A phenylalanine on a short helix, flanked by a tryptophan and by loops, is the most distinctive residue of this site on the target, a DUF3047 domain-containing protein from Gammaproteobacteria. Beside it lies a stretch of beta sheet with both aromatic and charged side chains. Our binder is a 68-residue minibinder.

Target sequence: MKHPAKAIALTALILTGLPAAATDSSPAERRIDMLRWQERIFKDSTTYRSVMLNQERVLRGEADGSASALYQTLNINLNETPYLHWRWRIERTFGPGLDERSQQGDDYAARVYLIRNGGLAFWRTKAINYVWSSGRPTGTHWDNPYAGRNVQMWAVDSGDEGAGEWHSHTRDIRADWREAFGEDIDSLDGLAVMTDSDNTGMMIRAWYADIRFSSNP

Starting binder sequence: MKDFDFSNFVLDSDDPEEAKAYNEVFLDLVRTEDPTFESVKEKYPGLPDEMAKFILIVADIYKEQLAQ

Computed backbone of the complex, before any changes:
């Protein structure tokens, strides 16, 4: 007894997973696959989409009173690839009057953050949030208003000057970890991007591209 | 007596009772199939919103690592 159908065409066009594997094989660089995110929703989903801009595929986040993060687990040896690179662009910030040390000011048009979890000793968990600040000076970092000094917010861009343009960043993660926490670090457990406006309620838009870890600046 | 008052606690506490309290929330979320922000706030209403968000995503990452 057989299925008479056929067939045909089947098509097996499964192929798409291959490119990502090719980019992960370089020992001098580990590239984040911008198409393989998990989402954690805090308050409604931010609309994240892969879009083409100037012949480059980028991730666009659009928050309208929402908060959700896209994350990936990492297996990064910071003794081999200690430099994080990324590019981002925002449409605008929430304005220089937002108090980012307060609960009401904990919205960012763009952030990339790194997590080193404490495992079963959760209180040892640490994170750095690299943010596009609405008004705090670039280069400053401060304790997260809820999690305290184990979660550092770090302004790498600030204000609306330069909004509408792509900005490229390279961070020496081991140096930043020593500045933020006074500790050495040899590995990371997670990376996330987040565009959120659940505290302010504004419509905000950001783009992320080219996230990778490298052995050289 | 009652539920732990999270409003005065921070992640980097040197106080063992505070460290234990945050660790109990974390372990609870690790053991929970598909927790939501709302369910965490219902179970731990004194936990600040941004701490609940942080514990949730750290638990997500930890659970994914264990599944490897």
């Amino acid at each position: 007894m057989k299925h008479p159908a056929k067939a045909i065409a089947l098509t097996a066009l499964i192929l798409t997973g291959l490119p990502a594997a090719a980019t992960d094989s370089s020992p001098a660089e580990r590239r984040i696959d911008m198409l393989r995110w998990q989402e954690r929703i805090f308050k409604d989903s931010t609309t994240y989409r892969s879009v083409m801009l100037n012949q480059e595929r980028v991730l666009r986040g659009e928050a309208d009173g929402s908060a959700s993060a896209l994350y990936q687990t990492l297996n990064i040896n910071l003794n081999e690839t200690p430099y994080l690179h990324w590019r981002w662009r925002i449409e605008r910030t929430f304005g220089p009057g937002l108090d980012e040390r307060s609960q009401q000011g904990d919205d960012y048009a763009a952030r990339v953050y790194l997590i080193r979890n404490g495992g079963l000793a959760f209180w040892r968990t640490k994170a750095i949030n690299y943010v596009w600040s609405s008004g705090r000076p670039t280069g400053t970092h401060w304790d997260n208003p809820y999690a305290g000094r184990n979660v550092q917010m770090w302004a790498v861009d600030s204000g609306d000057e330069g909004a509408g343009e792509w900005h490229s960043h390279t961070r020496d993660i081991r140096a930043d970890w020593r500045e933020a926490f006074g500790e050495d670090i040899d590995s990371l457990d997670g990376l996330a991007v987040m565009t959120d406006s659940d505290n302010t309620g504004m419509m905000i838009r950001a783009w992320y591209a080219d996230i990778r870890f490298s052995s050289n600046p | 007596m009652k539920d732990f008052d999270f409003s005065n606690f921070v992640l980097d506490s040197d106080d063992p009772e505070e460290a234990k309290a945050y660790n109990e929330v974390f372990l609870d979320l690790v053991r929970t199939e598909d927790p939501t922000f709302e369910s965490v706030k219902e179970k731990y209403p004194g936990l600040p919103d941004e701490m609940a968000k942080f514990i949730l995503i750290v638990a997500d990452i930890y659970k994914e690592q264990l599944a490897q």

Every structure here, and every gain, loss or tie, is a computational estimate and not a measurement.

That phenylalanine is the target's F122. The binder approaches it with an early loop, helix 1 and helix 3, and helix 3 continues across the sheet. Each step makes one change to the parent sequence, meaning the best design so far, and is judged against that parent.

## Step 1: position 53

The change is K to S at position 53. Predicted outcome: a gain of affinity.

In helix 3 of the binder, K53 lies against the target's F42 and forms a salt bridge with its D198. Serine gives up the salt bridge, keeps the F42 contact and hydrogen bonds to the backbone of target I41. A plausible reading is that a short side chain bonded to the main chain costs less to hold in place than a long, flexible lysine. Other contacts shift too, with binder F9 reaching target F122, so the gain may not be wholly local. S53 joins the parent sequence.

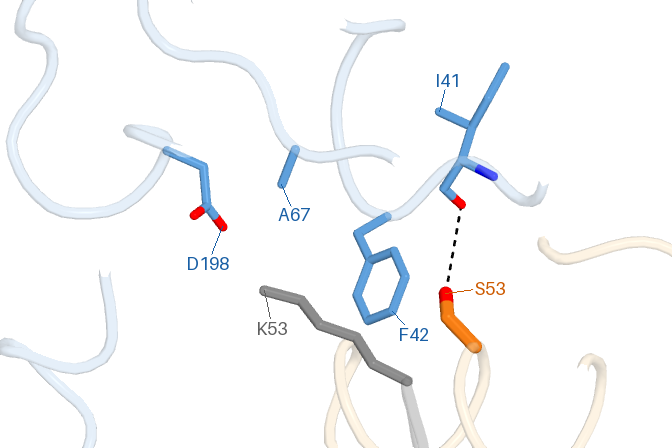
K to S at position 53, with the old side chain in gray, the new one in orange, and target residues including I41, F42 and D198 in blue. Here and below, any dashes link polar atoms that lie close in one sampled model; a bond that most other predictions lack is treated as absent in the text.

## Step 2: position 64

With E to Q at position 64 applied, binding to the target is predicted to be maintained.

Binder E64, late in helix 3, hydrogen bonds to the target's Q38 and T73 and rests against T73. Glutamine does the same. Both partners are uncharged, which suggests that a polar group is enough here. Elsewhere, binder P35 and D60 lose their links to target R40 at no evident net cost. The parent keeps E64.

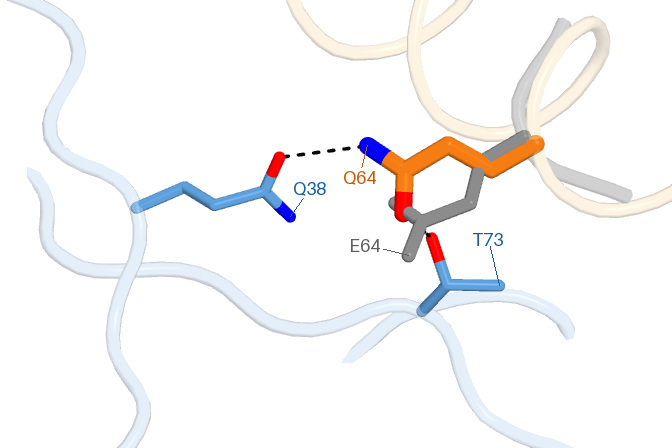
E to Q at position 64, beside target Q38 and T73.

## Step 3: position 48

If the binder undergoes P to K at position 48, its complex with the target is expected to form about as readily.

P48 sits in the binder loop before helix 3, against the target's Y146. Lysine preserves that contact and adds a hydrogen bond to target Q103. Such a bond may be worth little, since both groups could otherwise bond to water. P48 stays.

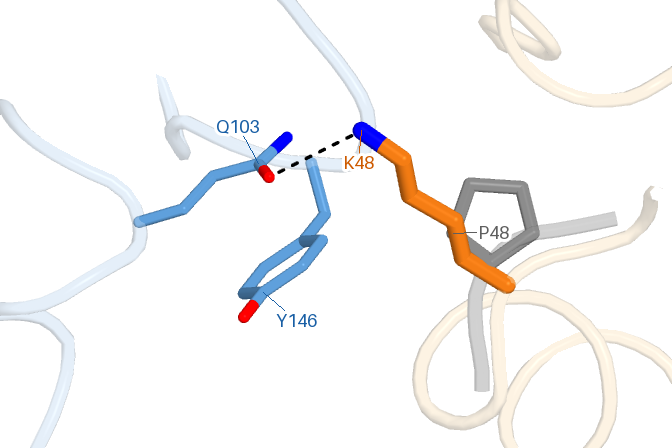
P to K at position 48, with target Q103 and Y146.

## Step 4: position 57

Provided I to L at position 57 is present, the binder's modelled hold on the target loosens.

I57 projects from helix 3 onto the target's sheet, meeting R40, F42 and Y71. Leucine meets these too and also reaches Y113 and I115, so the local contacts do not explain the loss. Moving the branch of the side chain may nudge the binder out of position, since its F9, V10 and D12 lose contacts with target F122, A147 and R149, respectively. Touching more residues need not mean fitting better, and I57 is retained.

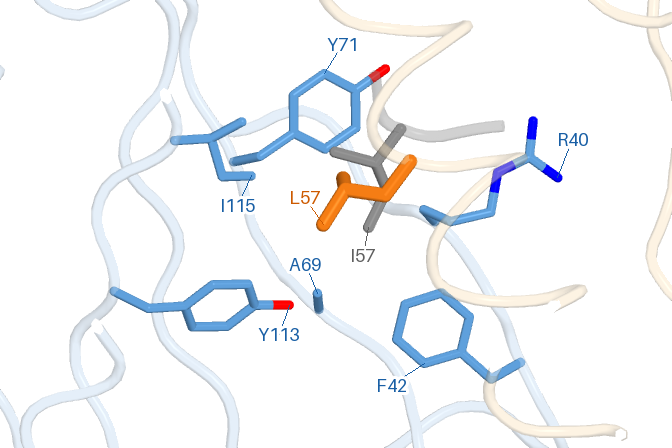
I to L at position 57, among target R40, F42, Y71, Y113 and I115.

## Step 5: position 23

Under the variant with N to I at position 23, interaction with the target is predicted to be strongly disfavoured.

N23, in the binder's helix 1, hydrogen bonds to the backbone of target L120 and F122. Isoleucine cannot do this and lies against target W123 instead. Farther off, binder Q65 loses its contacts with target T73 and N117. One possible cause is that a bulky, branched, nonpolar group crowds the target's backbone, but this change alone cannot separate crowding from the loss of hydrogen bonding. The parent keeps N23.

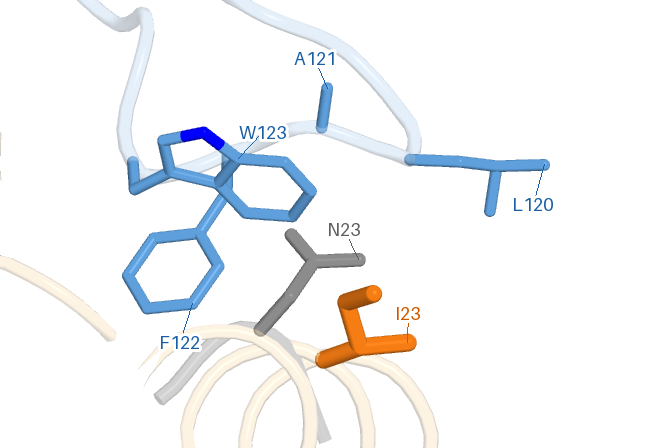
N to I at position 23, near target L120, F122 and W123.

## Step 6: position 56

The change is L to Q at position 56. Predicted outcome: essentially no change in affinity.

L56 in helix 3 leans on the target's R40, and so does glutamine, with the rest of the interface undisturbed. Arginine offers a hydrocarbon stem and a polar tip, which may be why either neighbour suits it. L56 remains.

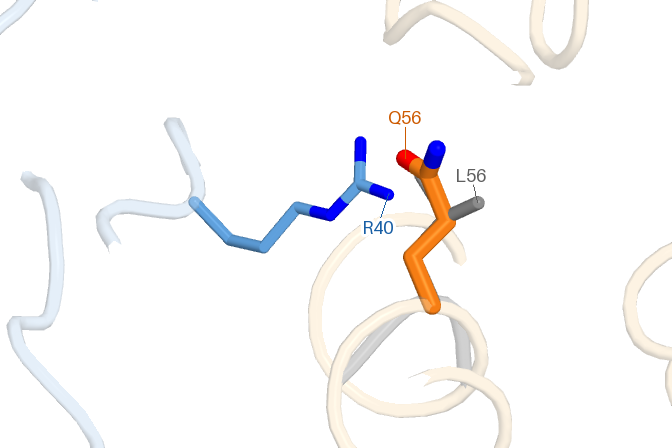
L to Q at position 56, next to target R40.

## Step 7: position 62

With Y to S at position 62 applied, computed binding to the target is reduced.

From helix 3, the ring of Y62 covers G119 and L120 in the target loop leading to F122. Glycine has no side chain, so a flat ring can settle close to its backbone. Serine leaves both residues and only grazes target N117. The loss of that cover is the likely cause, and Y62 stays in the parent.

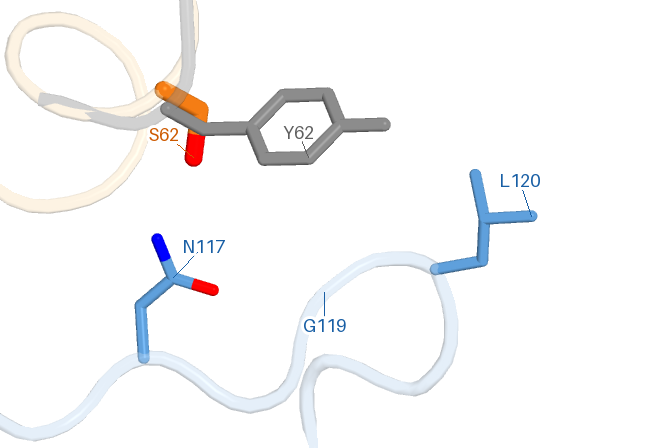
Y to S at position 62, with target N117, G119 and L120.

## Step 8: position 26

If the binder undergoes F to L at position 26, its complex with the target is predicted to form much less readily.

F26 in helix 1 meets the target's F122, one aromatic ring against another. Leucine still touches F122, while binder F9 loses its own contact with that ring. These shifts alone hardly account for so large an effect. We can infer that the smaller, nonaromatic side chain fills the space around F122 less well, or gives less support to the binder's own core. F26 is kept.

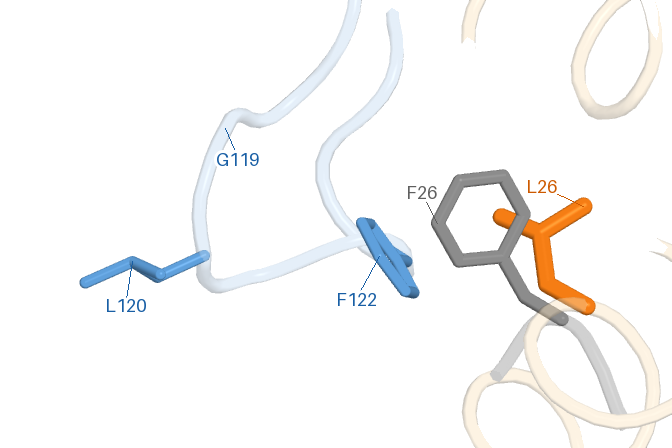
F to L at position 26, facing target G119, L120 and F122.

## Step 9: position 61

Provided I to N at position 61 is present, the binder's predicted hold on the target loosens sharply.

I61 in helix 3 sits on the sheet against the target's Y71 and D189. With asparagine, no reliable bound arrangement emerges, so there are no new contacts to read. A likely explanation is that a polar amide replaces hydrophobic packing against Y71 and must shed water without finding good partners. The parent keeps I61.

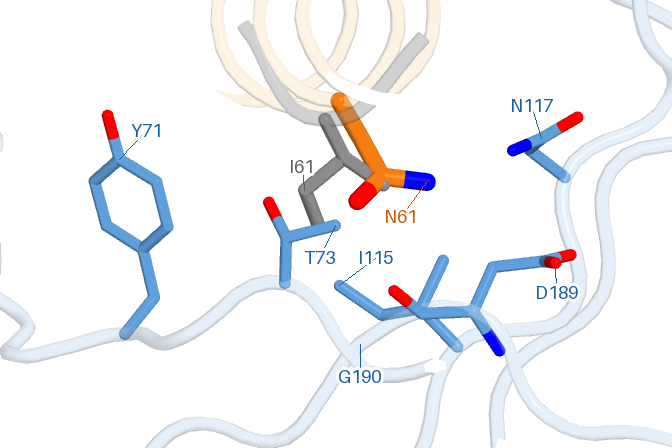
I to N at position 61, with the variant laid onto the earlier design's pose near target Y71, I115 and D189.

## Step 10: position 35

Under the variant with P to R at position 35, interaction with the target is expected to be largely unaffected.

P35, in a binder loop, hydrogen bonds through its backbone to the target's R40. Arginine loses that bond and puts a positive charge near R40. This looks unfavourable, but flexible side chains can turn toward water, which may soften the repulsion. P35 stays.

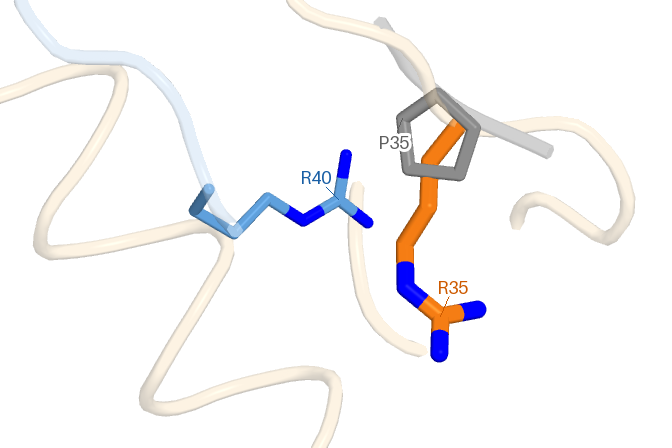
P to R at position 35, beside target R40.

## Step 11: position 11

The change is L to Y at position 11. Predicted outcome: a gain of affinity.

L11, in the binder's early loop, touches target F122, T125, A147 and N150, and its backbone hydrogen bonds to that of A147. Tyrosine keeps the side-chain contacts with F122 and A147, while the backbone bond moves to target Y146.

The surroundings rearrange as well. Binder F9, V10 and D12 give up earlier contacts, S13 gains a hydrogen bond to target N150, and A19 and Y22 meet target W123 and F122, respectively. The gain may come from the aromatic ring, from the reseated loop, or from both. Y11 joins S53 in the parent sequence.

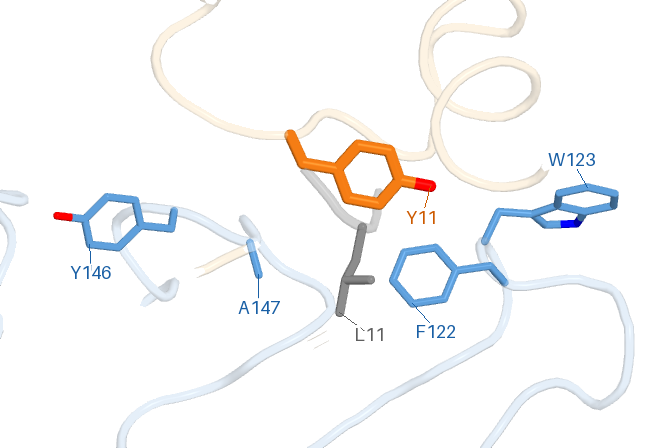
L to Y at position 11, with the old binder laid onto the new pose near target F122, W123, Y146 and A147.

## Step 12: position 64

With E to D at position 64 applied, modelled binding to the target is maintained.

Aspartate is shorter than glutamate, yet it still hydrogen bonds to the target's Q38 and T73 and rests on T73. This part of helix 3 apparently has some latitude in reach as well as charge. E64 remains.

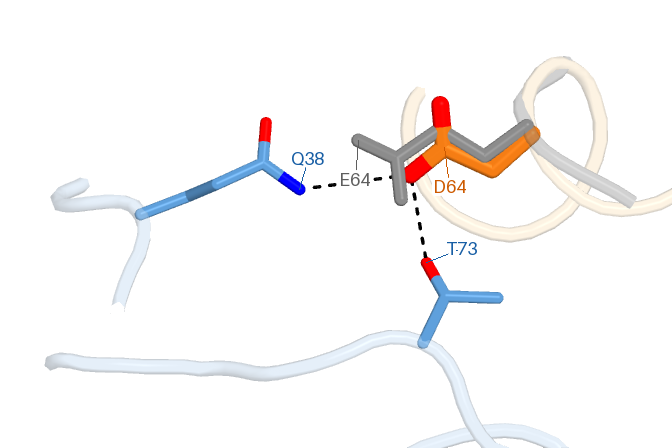
E to D at position 64, with target Q38 and T73.

## Step 13: position 19

If the binder undergoes A to N at position 19, its complex with the target is predicted to form just as readily.

A19 in helix 1 touches the target's W123. Asparagine keeps the contact and adds no hydrogen bond to the target. There seems to be room for the larger group but nothing for it to gain, and the parent keeps A19.

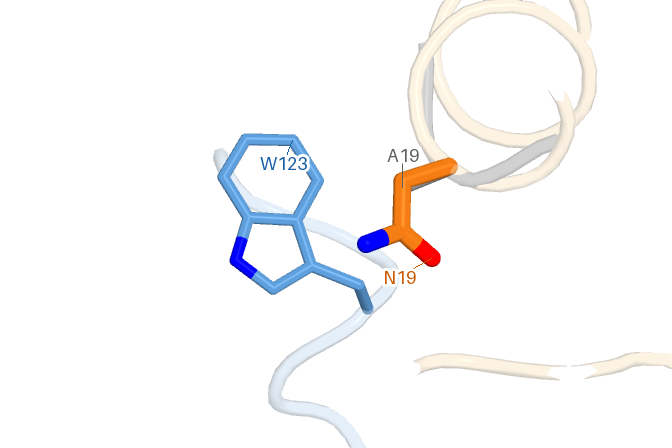
A to N at position 19, against target W123.

## Step 14: position 23

Provided N to A at position 23 is present, the binder's grip on the target is expected to hold.

Alanine, like isoleucine in step 5, loses the hydrogen bonds to the backbone of target L120 and F122 while touching W123. Nearby contacts adjust: binder F26 reaches target G119, and V58 and Y62 engage target N117 as Q65 loses its bond to it.

The hydrogen bonds of N23 therefore appear dispensable. Although the parent has changed since step 5, the comparison points to isoleucine's bulk or branching as the more likely problem there. N23 stays.

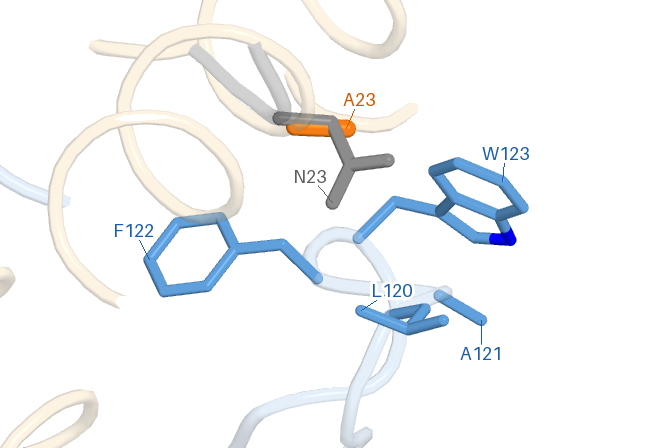
N to A at position 23, near target L120, F122 and W123.

## Step 15: position 64

Under the variant with E to Q at position 64, interaction with the target is predicted to be unaffected.

This repeats step 2 in a parent that now carries Y11. Glutamine again preserves the hydrogen bonds to target Q38 and T73, and binder P35 and D60 again lose their links to target R40. The repeated tie suggests that neither those links nor the charge at position 64 is decisive. E64 is kept.

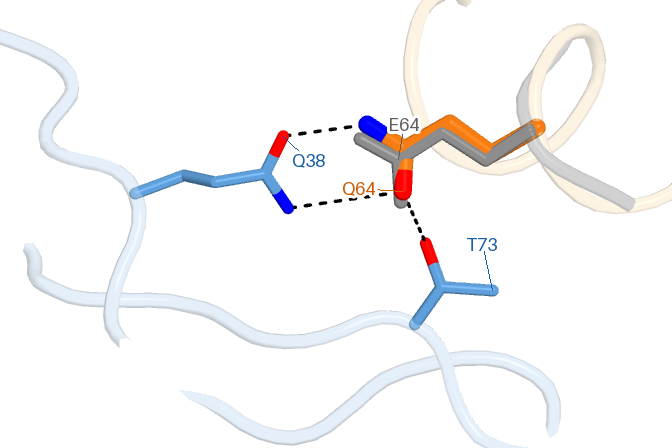
E to Q at position 64, alongside target Q38 and T73.

## What the target asks of a binder

The best design carries K to S at position 53 and L to Y at position 11. It is predicted to bind far better than the starting design, and its interface is modelled with confidence.

Final binder sequence: MKDFDFSNFVYDSDDPEEAKAYNEVFLDLVRTEDPTFESVKEKYPGLPDEMASFILIVADIYKEQLAQ

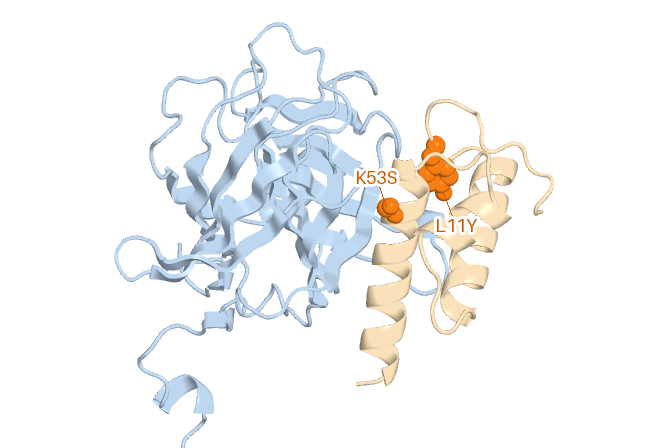
The final complex, with the target in pale blue, the binder in pale orange, and the side chains that differ from the start as orange spheres.

The predictions favour aromatic side chains around the target's F122: binder F26 and Y11 against the ring, and Y62 over the neighbouring G119 and L120. Binder Y22, F54, I55 and V58 complete this hydrophobic enclosure, though no step tests them. On the target's sheet, the predictions favour isoleucine at binder positions 57 and 61 against Y71, and a small serine at position 53 within reach of the I41 backbone.

Binder position 23 accepts asparagine or alanine, and position 64 accepts each of the polar side chains tried. Positions 19, 35, 48 and 56 tolerate their substitutions without predicted benefit.

The changes to avoid, by these predictions, are above all a polar residue at 61, a bulky branched one at 23 and leucine in place of the ring at 26, followed by a small side chain at 62 and leucine at 57. Across this site, predicted affinity seems to depend more on the shape and fit of side chains than on any single salt bridge or hydrogen bond.